A binder for this site on the GTP-dependent dephospho-CoA kinase of Sulfolobus acidocaldarius faces a mixed surface. Hydrophobic side chains lie among lysines and polar loops, so covering them also means accommodating charges and hydrogen-bonding groups that would otherwise meet water. The binder here is a nanobody, and its structures and all shifts in binding come from computation, not experiment.

Target sequence: MPRSLRAELSKPYGVLFINENKLKQFLINKSNSRLITVGDVVTQTILKFHIKPFLAIVDGKTKRKLVKENFGQFEYIKVKNEPGLIRLSTIREIKDILVHNENDKILMVDGEEDLLVIPVVIYGNFGDIIIYGQPNAGVVVTLNNDFLKRRVLEIFKKFQVTSC

Starting nanobody: EVQLLESGGGEVQPGGSLRLSCAASGFTFSKNAMSWYRQAPGKQREWVSTIWSGGAIVYAESVKGRFTISRDNAKNTLYLQMSSLRAEDTAVYYCAKLEEIRGPGFWILTPPDYWGQGTLVTVKP

Computed backbone of the complex, before any changes:
Amino acid sequence: MPRSLRAELSKPYGVLFINENKLKQFLINKSNSRLITVGDVVTQTILKFHIKPFLAIVDGKTKRKLVKENFGQFEYIKVKNEPGLIRLSTIREIKDILVHNENDKILMVDGEEDLLVIPVVIYGNFGDIIIYGQPNAGVVVTLNNDFLKRRVLEIFKKFQVTSC
Amino acid sequence: EVQLLESGGGEVQPGGSLRLSCAASGFTFSKNAMSWYRQAPGKQREWVSTIWSGGAIVYAESVKGRFTISRDNAKNTLYLQMSSLRAEDTAVYYCAKLEEIRGPGFWILTPPDYWGQGTLVTVKP
């Protein structure tokens, strides 16, 4: 399930960048759009460009001891997201950040952060820039739009049928 | 006028430690990003580390885990704690001031607009 969503989001909805200078040039011209990063490596790459994202969603498991050193005094919001699921309270937190335009946030995820691209797409604005890593391939950049929102919502509904 | 004055350079044995300081004046230190750069003889100036006004930190891969950038906004001072020093760390180290430009969607730093005079760090063979 989660792997099929990653594959779906890598298709025509996003652009794969393997050249960091081209990625930086693209982002500099888009400073009017909100930038959301998902993943520790992607977030560090953006910071190396001297760009600070609107929202960073990072995995607390692999980088916990280095997060404070690397992100300083961003406002940290700790959440849980069990592998293979999307926790409702974490969806609400993401929704609150995106709807209220609360910048300079780091969502520290205890669990698996990859699936949280789903609520970012659903509750994000048209034109939000969503960036996530592809293992051993580069960085995928997605511009949020109504088509992507509908596709992601369909996938989400098919895979989430039980209460909790 | 903006002034940046580095200090703390010197000679050190391999594996040793040094702490660099940069005294800043002529601007609102707490509202600006600050960086360290270095230039080895015969090479281009290279970026070492940046600390944003809000405290976000990023390092070059060559120094990650060995160098620590910090700031004291009450003293208008930038620091670089260097440890596990190697011969390739020999360089003139420069303090730099960057402006934080807020777009509606995210922040960008300008290229450095002011530089210090530099402080020499020599790691002995």

Numbering is sequential along each chain and follows no antibody scheme. At the start, the binder's CDR2 lies against target His50 to Lys52 and Glu69 to Gln73, while CDR3 pairs its backbone with target Ser31, His50 and Lys52. Each variant is built on, and compared with, the best design so far, called the incumbent.

Changing Pro104 to His in CDR3 reduces predicted binding, and the starting design stays. The proline rests against target Asn32, whereas the histidine variant cannot be placed reliably. Proline's ring may help shape the loop.

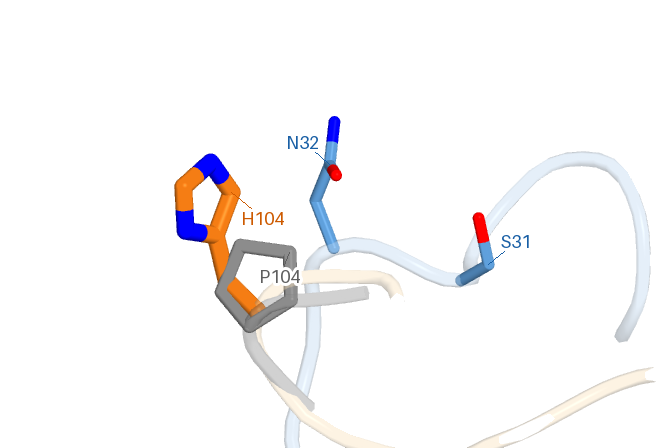
Pro104 to His near target Ser31 and Asn32, with the old side chain gray, the new one orange and target residues blue. Only one of the repeated predictions is pictured each time, with dashes for its possible hydrogen bonds; only those that persist from model to model count as bonds in the text.

With Trp52 to Val in CDR2, computed binding goes down sharply. The indole spans target His50, Ile51 and Lys52, and no dependable complex emerges without it. Valine is hydrophobic too, but probably too small to cover this stretch.

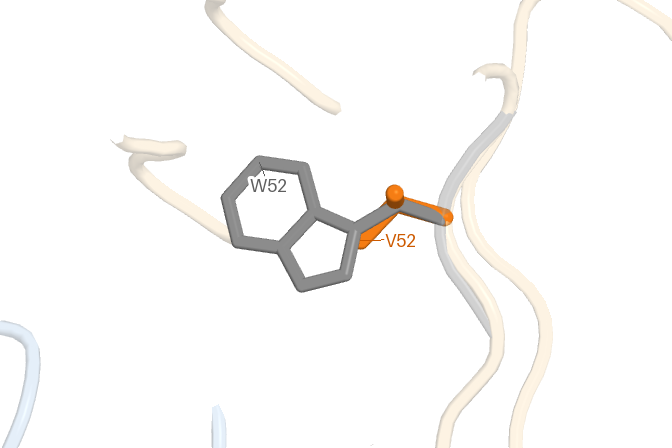
Trp52 to Val, with the old binder overlaid on the new pose and no target residue near enough to draw.

Ala56 to Tyr in CDR2, with Gly105 to Met in CDR3, comes out far behind in the prediction. Ala56 touches target Phe71 and Gly105 makes a backbone hydrogen bond with target Ser31, but the placement of their replacements is uncertain. Added bulk at either position could be responsible.

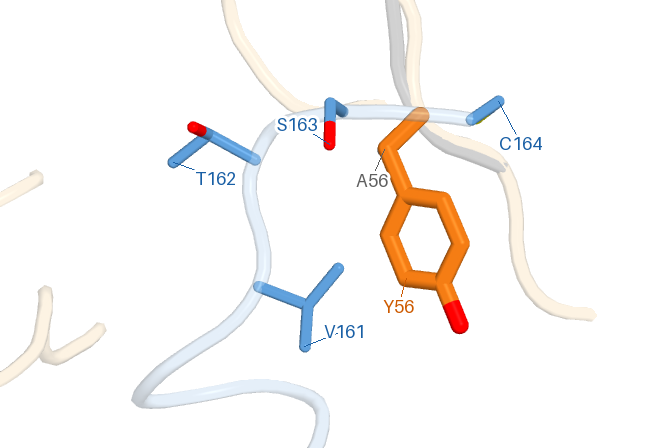
Ala56 to Tyr, with the old binder overlaid on the new pose, beside target Val161, Thr162, Ser163 and Cys164.

Ile57 to Lys in CDR2 gives a far better predicted binder, which becomes the incumbent. Isoleucine lies against target Glu69 and Asn70 and pairs with the Asn70 backbone. Lysine keeps a backbone hydrogen bond to Asn70 and adds one to the backbone of Glu69. Elsewhere, binder Arg102 gains a salt bridge and Trp107 a hydrogen bond, both with target Asp104. A flexible cation plausibly suits this acidic, polar edge, although Lys57 itself forms no salt bridge here.

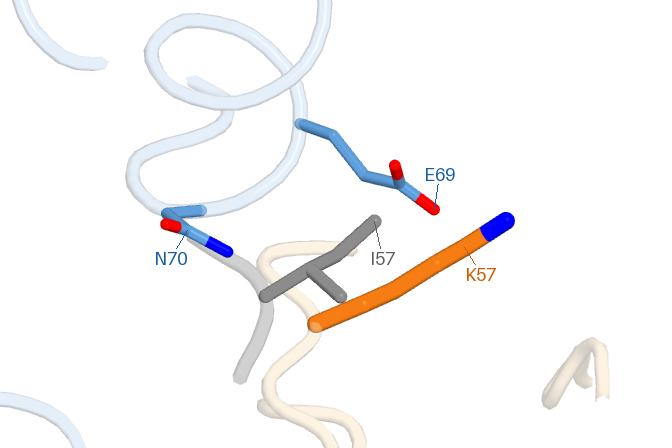
Ile57 to Lys beside target Glu69 and Asn70.

Combining Ala56 to Phe with the CDR3 mutations Pro104 to Arg and Ile108 to Leu makes a poorer predicted binder. Phe56 reaches target Leu47, Lys52 and Phe74 as well as Phe71, and the Arg104 backbone bonds to target Ser31 and Asn32. However, Leu108 only grazes target Ile28 and Ile51, where isoleucine sits snugly, and binder Lys57 trades its backbone bonds for a salt bridge. These losses may outweigh the gains.

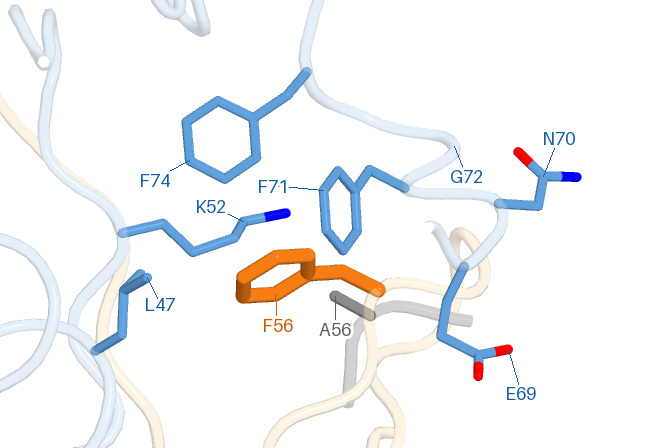
Ala56 to Phe among target Leu47, Lys52, Phe71 and Phe74.

Predicted binding is essentially unchanged by Arg102 to Lys plus Gly103 to Gln in CDR3, so neither is kept. Lysine preserves the salt bridge to target Asp104, and glutamine hydrogen-bonds to target Ser31, which glycine scarcely reaches. Binder framework residue Trp47 loses its hold on target His50, perhaps offsetting that gain.

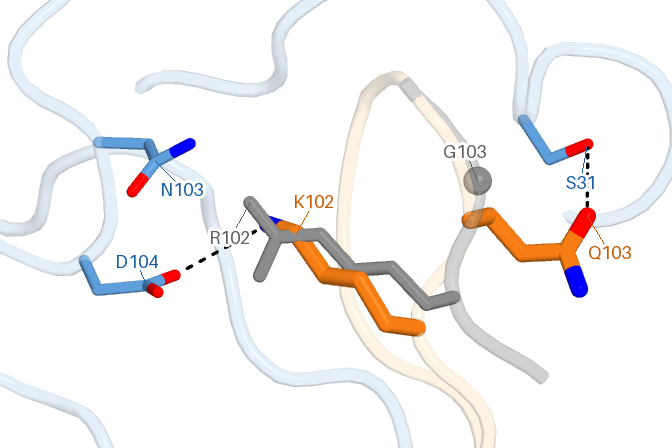
Arg102 to Lys and Gly103 to Gln with target Ser31, Asn103 and Asp104.

When Lys57 to Asn accompanies Pro104 to Phe, predicted binding is greatly reduced. The original residues contact target Glu69, Asn70 and Asn32, while the variant has no trustworthy arrangement. The damage cannot be apportioned between the mutations.

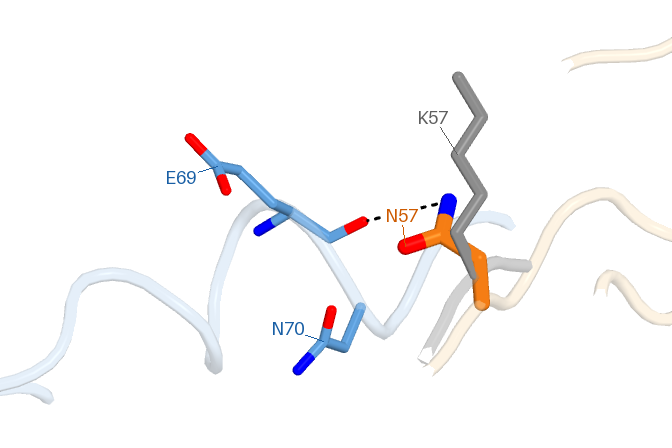
Lys57 to Asn beside target Glu69 and Asn70.

Trp52 to Thr falls far behind in the prediction. The incumbent's indole lies on target His50 and Lys52, and the threonine variant finds no convincing fit. Like valine, this short, branched residue offers no broad face to replace the ring.

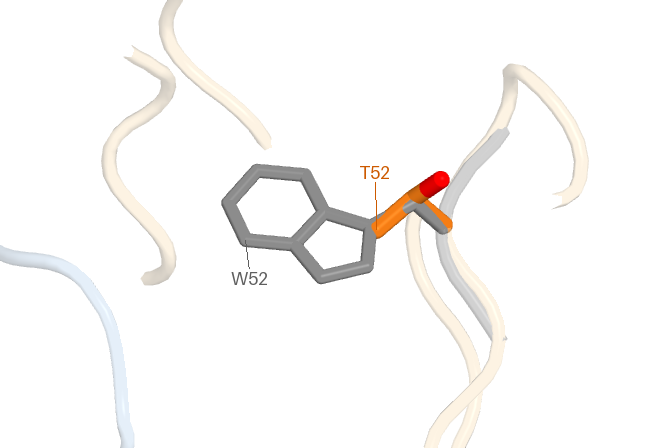
Trp52 to Thr, with the old binder superimposed on the new pose and no target residue within drawing range.

Together, Ala56 to Leu, Lys57 to Thr and, in CDR3, Glu99 to Gln leave computed binding about level, and the incumbent stands. Leu56 extends beyond target Phe71 to Lys52, Gln73 and Phe74, and Thr57 still hydrogen-bonds to target Glu69 and Asn70. Binder position 99 has no lasting contact in either form. The loss of CDR3's bonds to target Asp104 may cancel the extra packing.

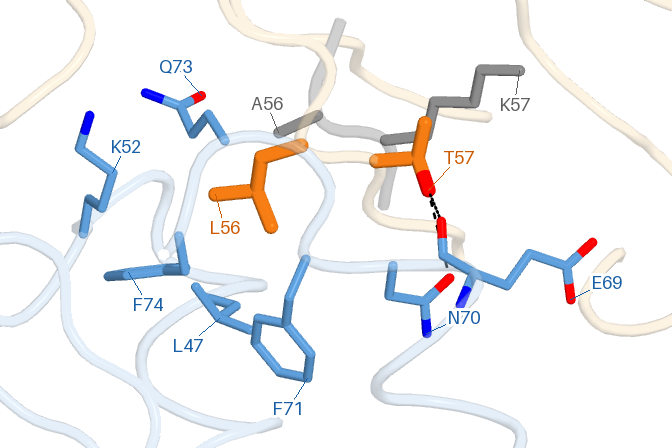
Ala56 to Leu and Lys57 to Thr with target Lys52, Glu69, Asn70, Phe71, Gln73 and Phe74.

The CDR3 pair Gly105 to Arg and Leu109 to His yields a much poorer predicted binder. In the incumbent, Gly105 pairs with the backbone of target Ser31, and Leu109 both pairs with and leans on target His50. The variant's position is unresolved, so crowding at 105 and lost hydrophobic contact at 109 are only possibilities.

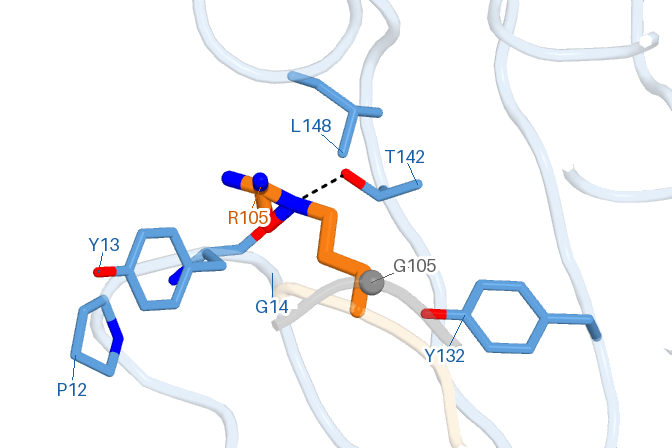
Gly105 to Arg, with the old binder overlaid on the new pose, near target Pro12, Tyr13, Gly14 and Tyr132.

For Trp52 to Ala, computed binding goes down steeply. A methyl group replaces the ring that covers target His50 and Lys52, and no reliable complex results. As with valine and threonine, lost aromatic surface is the likely cause.

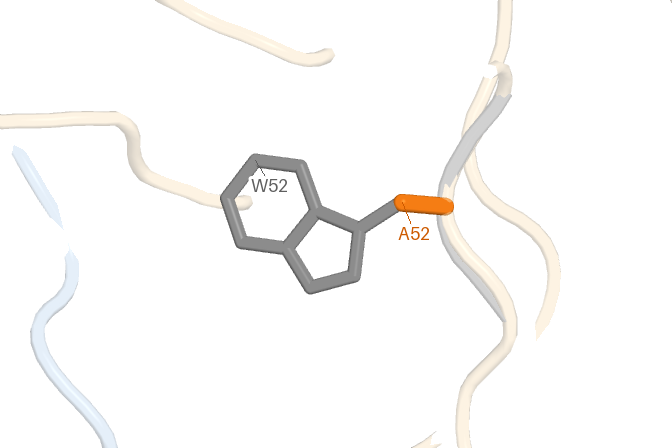
Trp52 to Ala, with the old binder laid over the new pose and no target residue close enough to show.

Lys57 to Ile with Trp107 to Arg in CDR3 strongly reduces predicted binding. Ile57 touches target Asn70 but lacks lysine's backbone bonds. Arg107 keeps the backbone bond to target Lys52 and forms a salt bridge with target Asp104, yet it gives up tryptophan's contact with target Phe74 and brings a positive charge close to that lysine. Repulsion may contribute, although undoing the earlier gain at 57 could be enough.

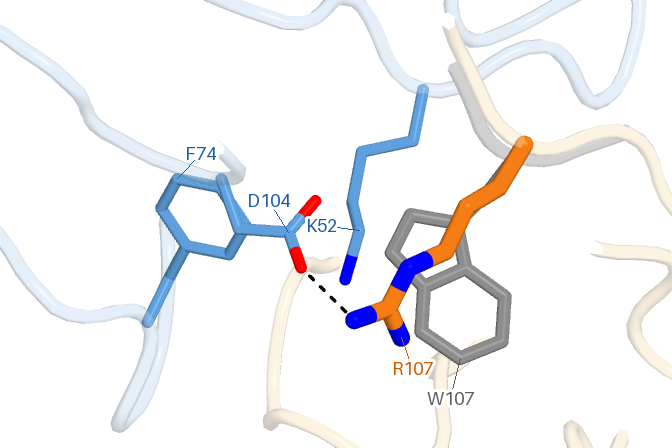
Trp107 to Arg with target Lys52, Phe74 and Asp104.

A variant carrying Gly105 to Ser, Ile108 to His and Leu109 to Ile comes out far behind in the prediction. The original residues tie CDR3 to target Ser31, Ile28, Ile51 and His50, and the new contacts cannot be established. A polar histidine facing the target's isoleucines may be costly, as may altered backbone preferences at 105 and 109.

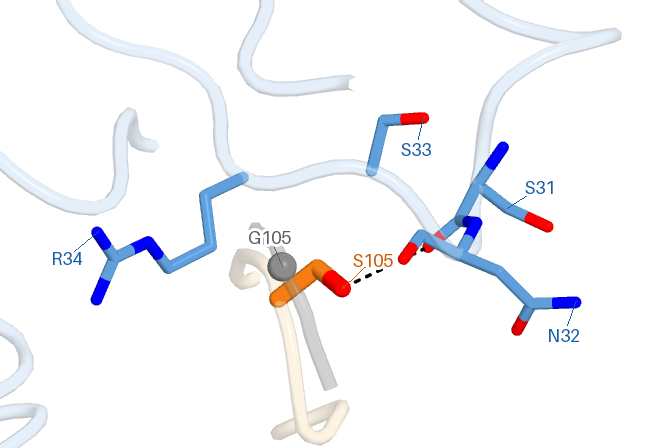
Gly105 to Ser near target Ser31, Asn32, Ser33 and Arg34.

Pairing Ala56 to Leu with Gly105 to Asn produces a far poorer predicted binder. The incumbent's contacts with target Phe71 and Ser31 give way to an uncertain placement. Since Leu56 is tolerated in an earlier combination, suspicion falls on replacing the glycine, which may permit a backbone shape that other residues resist.

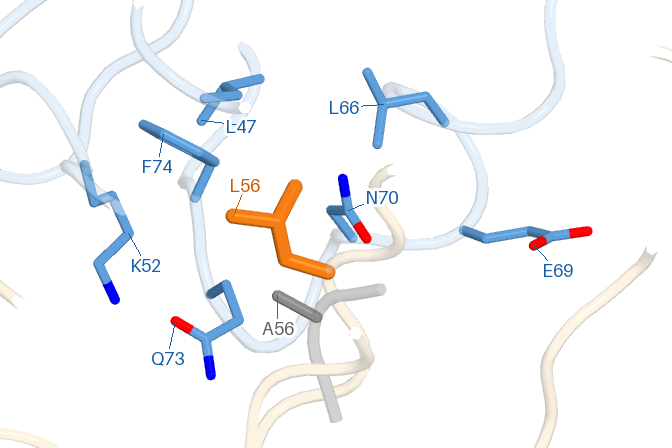
Ala56 to Leu among target Leu47, Lys52, Gln73 and Phe74.

With Glu99 to Val, Gly103 to Met and Ile108 to Tyr, predicted binding is improved, and all three pass into the incumbent. Met103 settles against target Ser31, which glycine only brushes. Tyr108 retains the contacts with target Ile28 and Ile51 and adds Ser31, while Val99, like the glutamate, has no persistent partner. Fuller coverage around Ser31 may explain the gain despite the loss of binder Arg102's salt bridge, but no mutation can be credited alone.

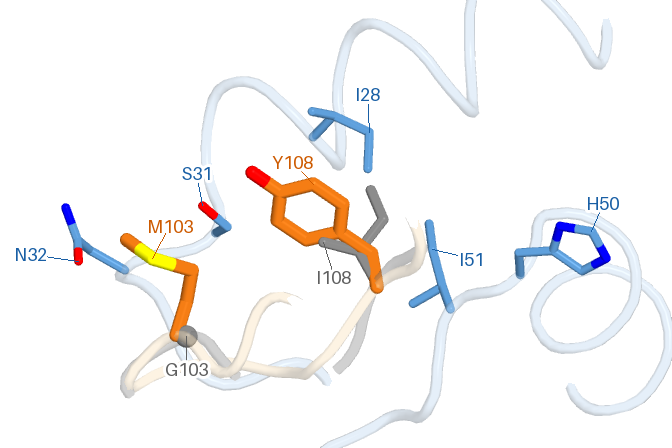
Ile108 to Tyr and Gly103 to Met with target Ile28, Ser31, Asn32, His50 and Ile51.

Trp52 to Tyr, Ala56 to Phe and, in CDR3, Glu100 to Pro send computed binding far down. The nanobody shifts: position 52 leaves target His50, Ile51 and Lys52 for Leu47, Asn70 and Phe71, and position 56 moves from target Phe71 to Gln44, Leu47 and Lys65. Binder Lys57 loses its backbone pairing. Position 100 makes no stable contact before or after, though proline could reshape the loop. An aromatic ring at 52 does not preserve the arrangement in this combination.

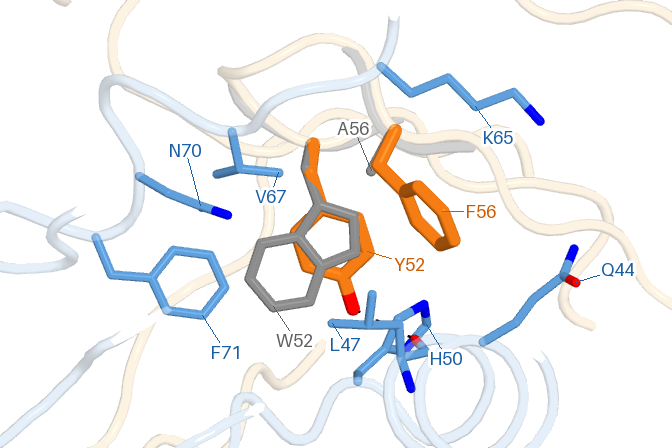
Trp52 to Tyr and Ala56 to Phe, with the old binder overlaid on the new pose, among target Gln44, Leu47, Lys65, Asn70 and Phe71.

Ala56 to Leu with Lys57 to Ile comes out roughly even in the prediction and is not retained. Leu56 exchanges target Phe71 for Leu47, Lys52, Asn70 and Phe74. Ile57 loses the backbone pairing with target Glu69, which gains a salt bridge to binder Lys64. These additions may compensate for removing Lys57.

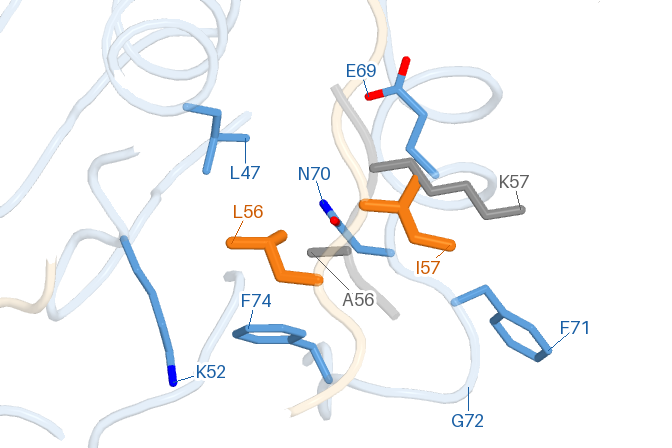
Ala56 to Leu and Lys57 to Ile with target Leu47, Lys52, Glu69, Asn70 and Phe74.

After Ala56 to Phe and Lys57 to Ala, predicted binding is about the same, and the incumbent remains. Phe56 adds target Leu47, Asn70, Gln73 and Phe74 to the Phe71 contact, whereas Ala57 merely touches Asn70, without lysine's backbone bonds. Again, more packing at 56 seems to balance less bonding at 57.

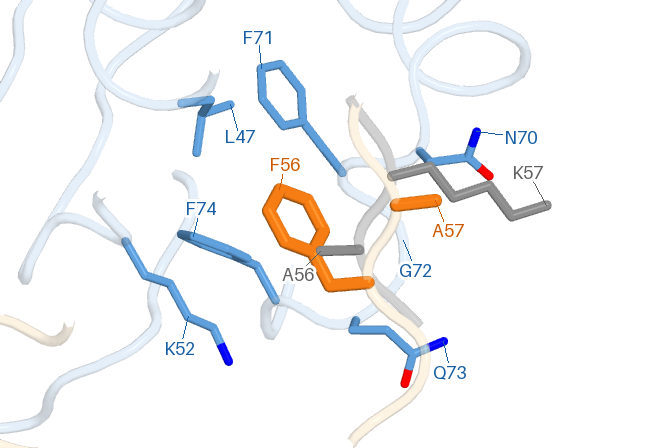
Ala56 to Phe and Lys57 to Ala with target Leu47, Asn70, Phe71, Gln73 and Phe74.

Lys31 to Asn in CDR1, with Ala56 to Leu, comes out slightly ahead in the prediction, and both mutations are kept. Binder position 31 has no consistent target contact either way. Leu56 lies against target Lys52 and Phe74 in place of alanine's contact with Phe71, and binder Lys64 and Phe106 gain hydrogen bonds to target Gln44 and Ser31, respectively. Leucine's reach may help while Lys57 is present, but its effect is not isolated.

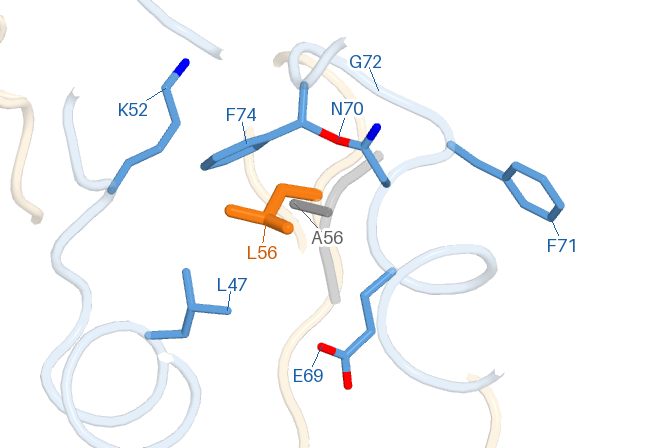
Ala56 to Leu beside target Leu47, Lys52, Phe71 and Phe74.

This variant is the best overall and a far better predicted binder than the start, with a confidently modelled interface. It carries Lys31 to Asn, Ala56 to Leu, Ile57 to Lys, Glu99 to Val, Gly103 to Met and Ile108 to Tyr.

Final nanobody: EVQLLESGGGEVQPGGSLRLSCAASGFTFSNNAMSWYRQAPGKQREWVSTIWSGGLKVYAESVKGRFTISRDNAKNTLYLQMSSLRAEDTAVYYCAKLVEIRMPGFWYLTPPDYWGQGTLVTVKP

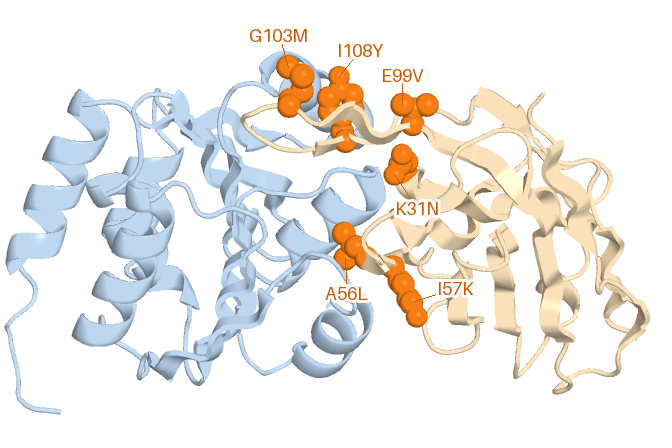
The whole final complex, with the target pale blue, the binder pale orange and side chains that differ from the start as orange spheres.

The predictions favor a binder that surrounds target His50 to Lys52 with large side chains and backbone hydrogen bonds. Binder Trp52 is the clearest requirement, supported by Trp47, Thr50, Trp107 and Leu109. Around target Ser31, they favor keeping binder Pro104, Gly105 and Phe106, although the last is never varied, with Met103 and Tyr108 extending the coverage. Beside target Glu69, lysine at binder position 57 gives the one large computed gain traceable to a single mutation. Threonine, isoleucine or alanine holds level there only in variants with a larger hydrophobic residue at 56, and the best design combines Lys57 with Leu56.

The predictions argue against small residues at binder position 52 and against replacing Pro104. Less directly, since the evidence comes from combined mutations, they also disfavor any side chain at 105, a positive charge at 107 and substitutions at 109.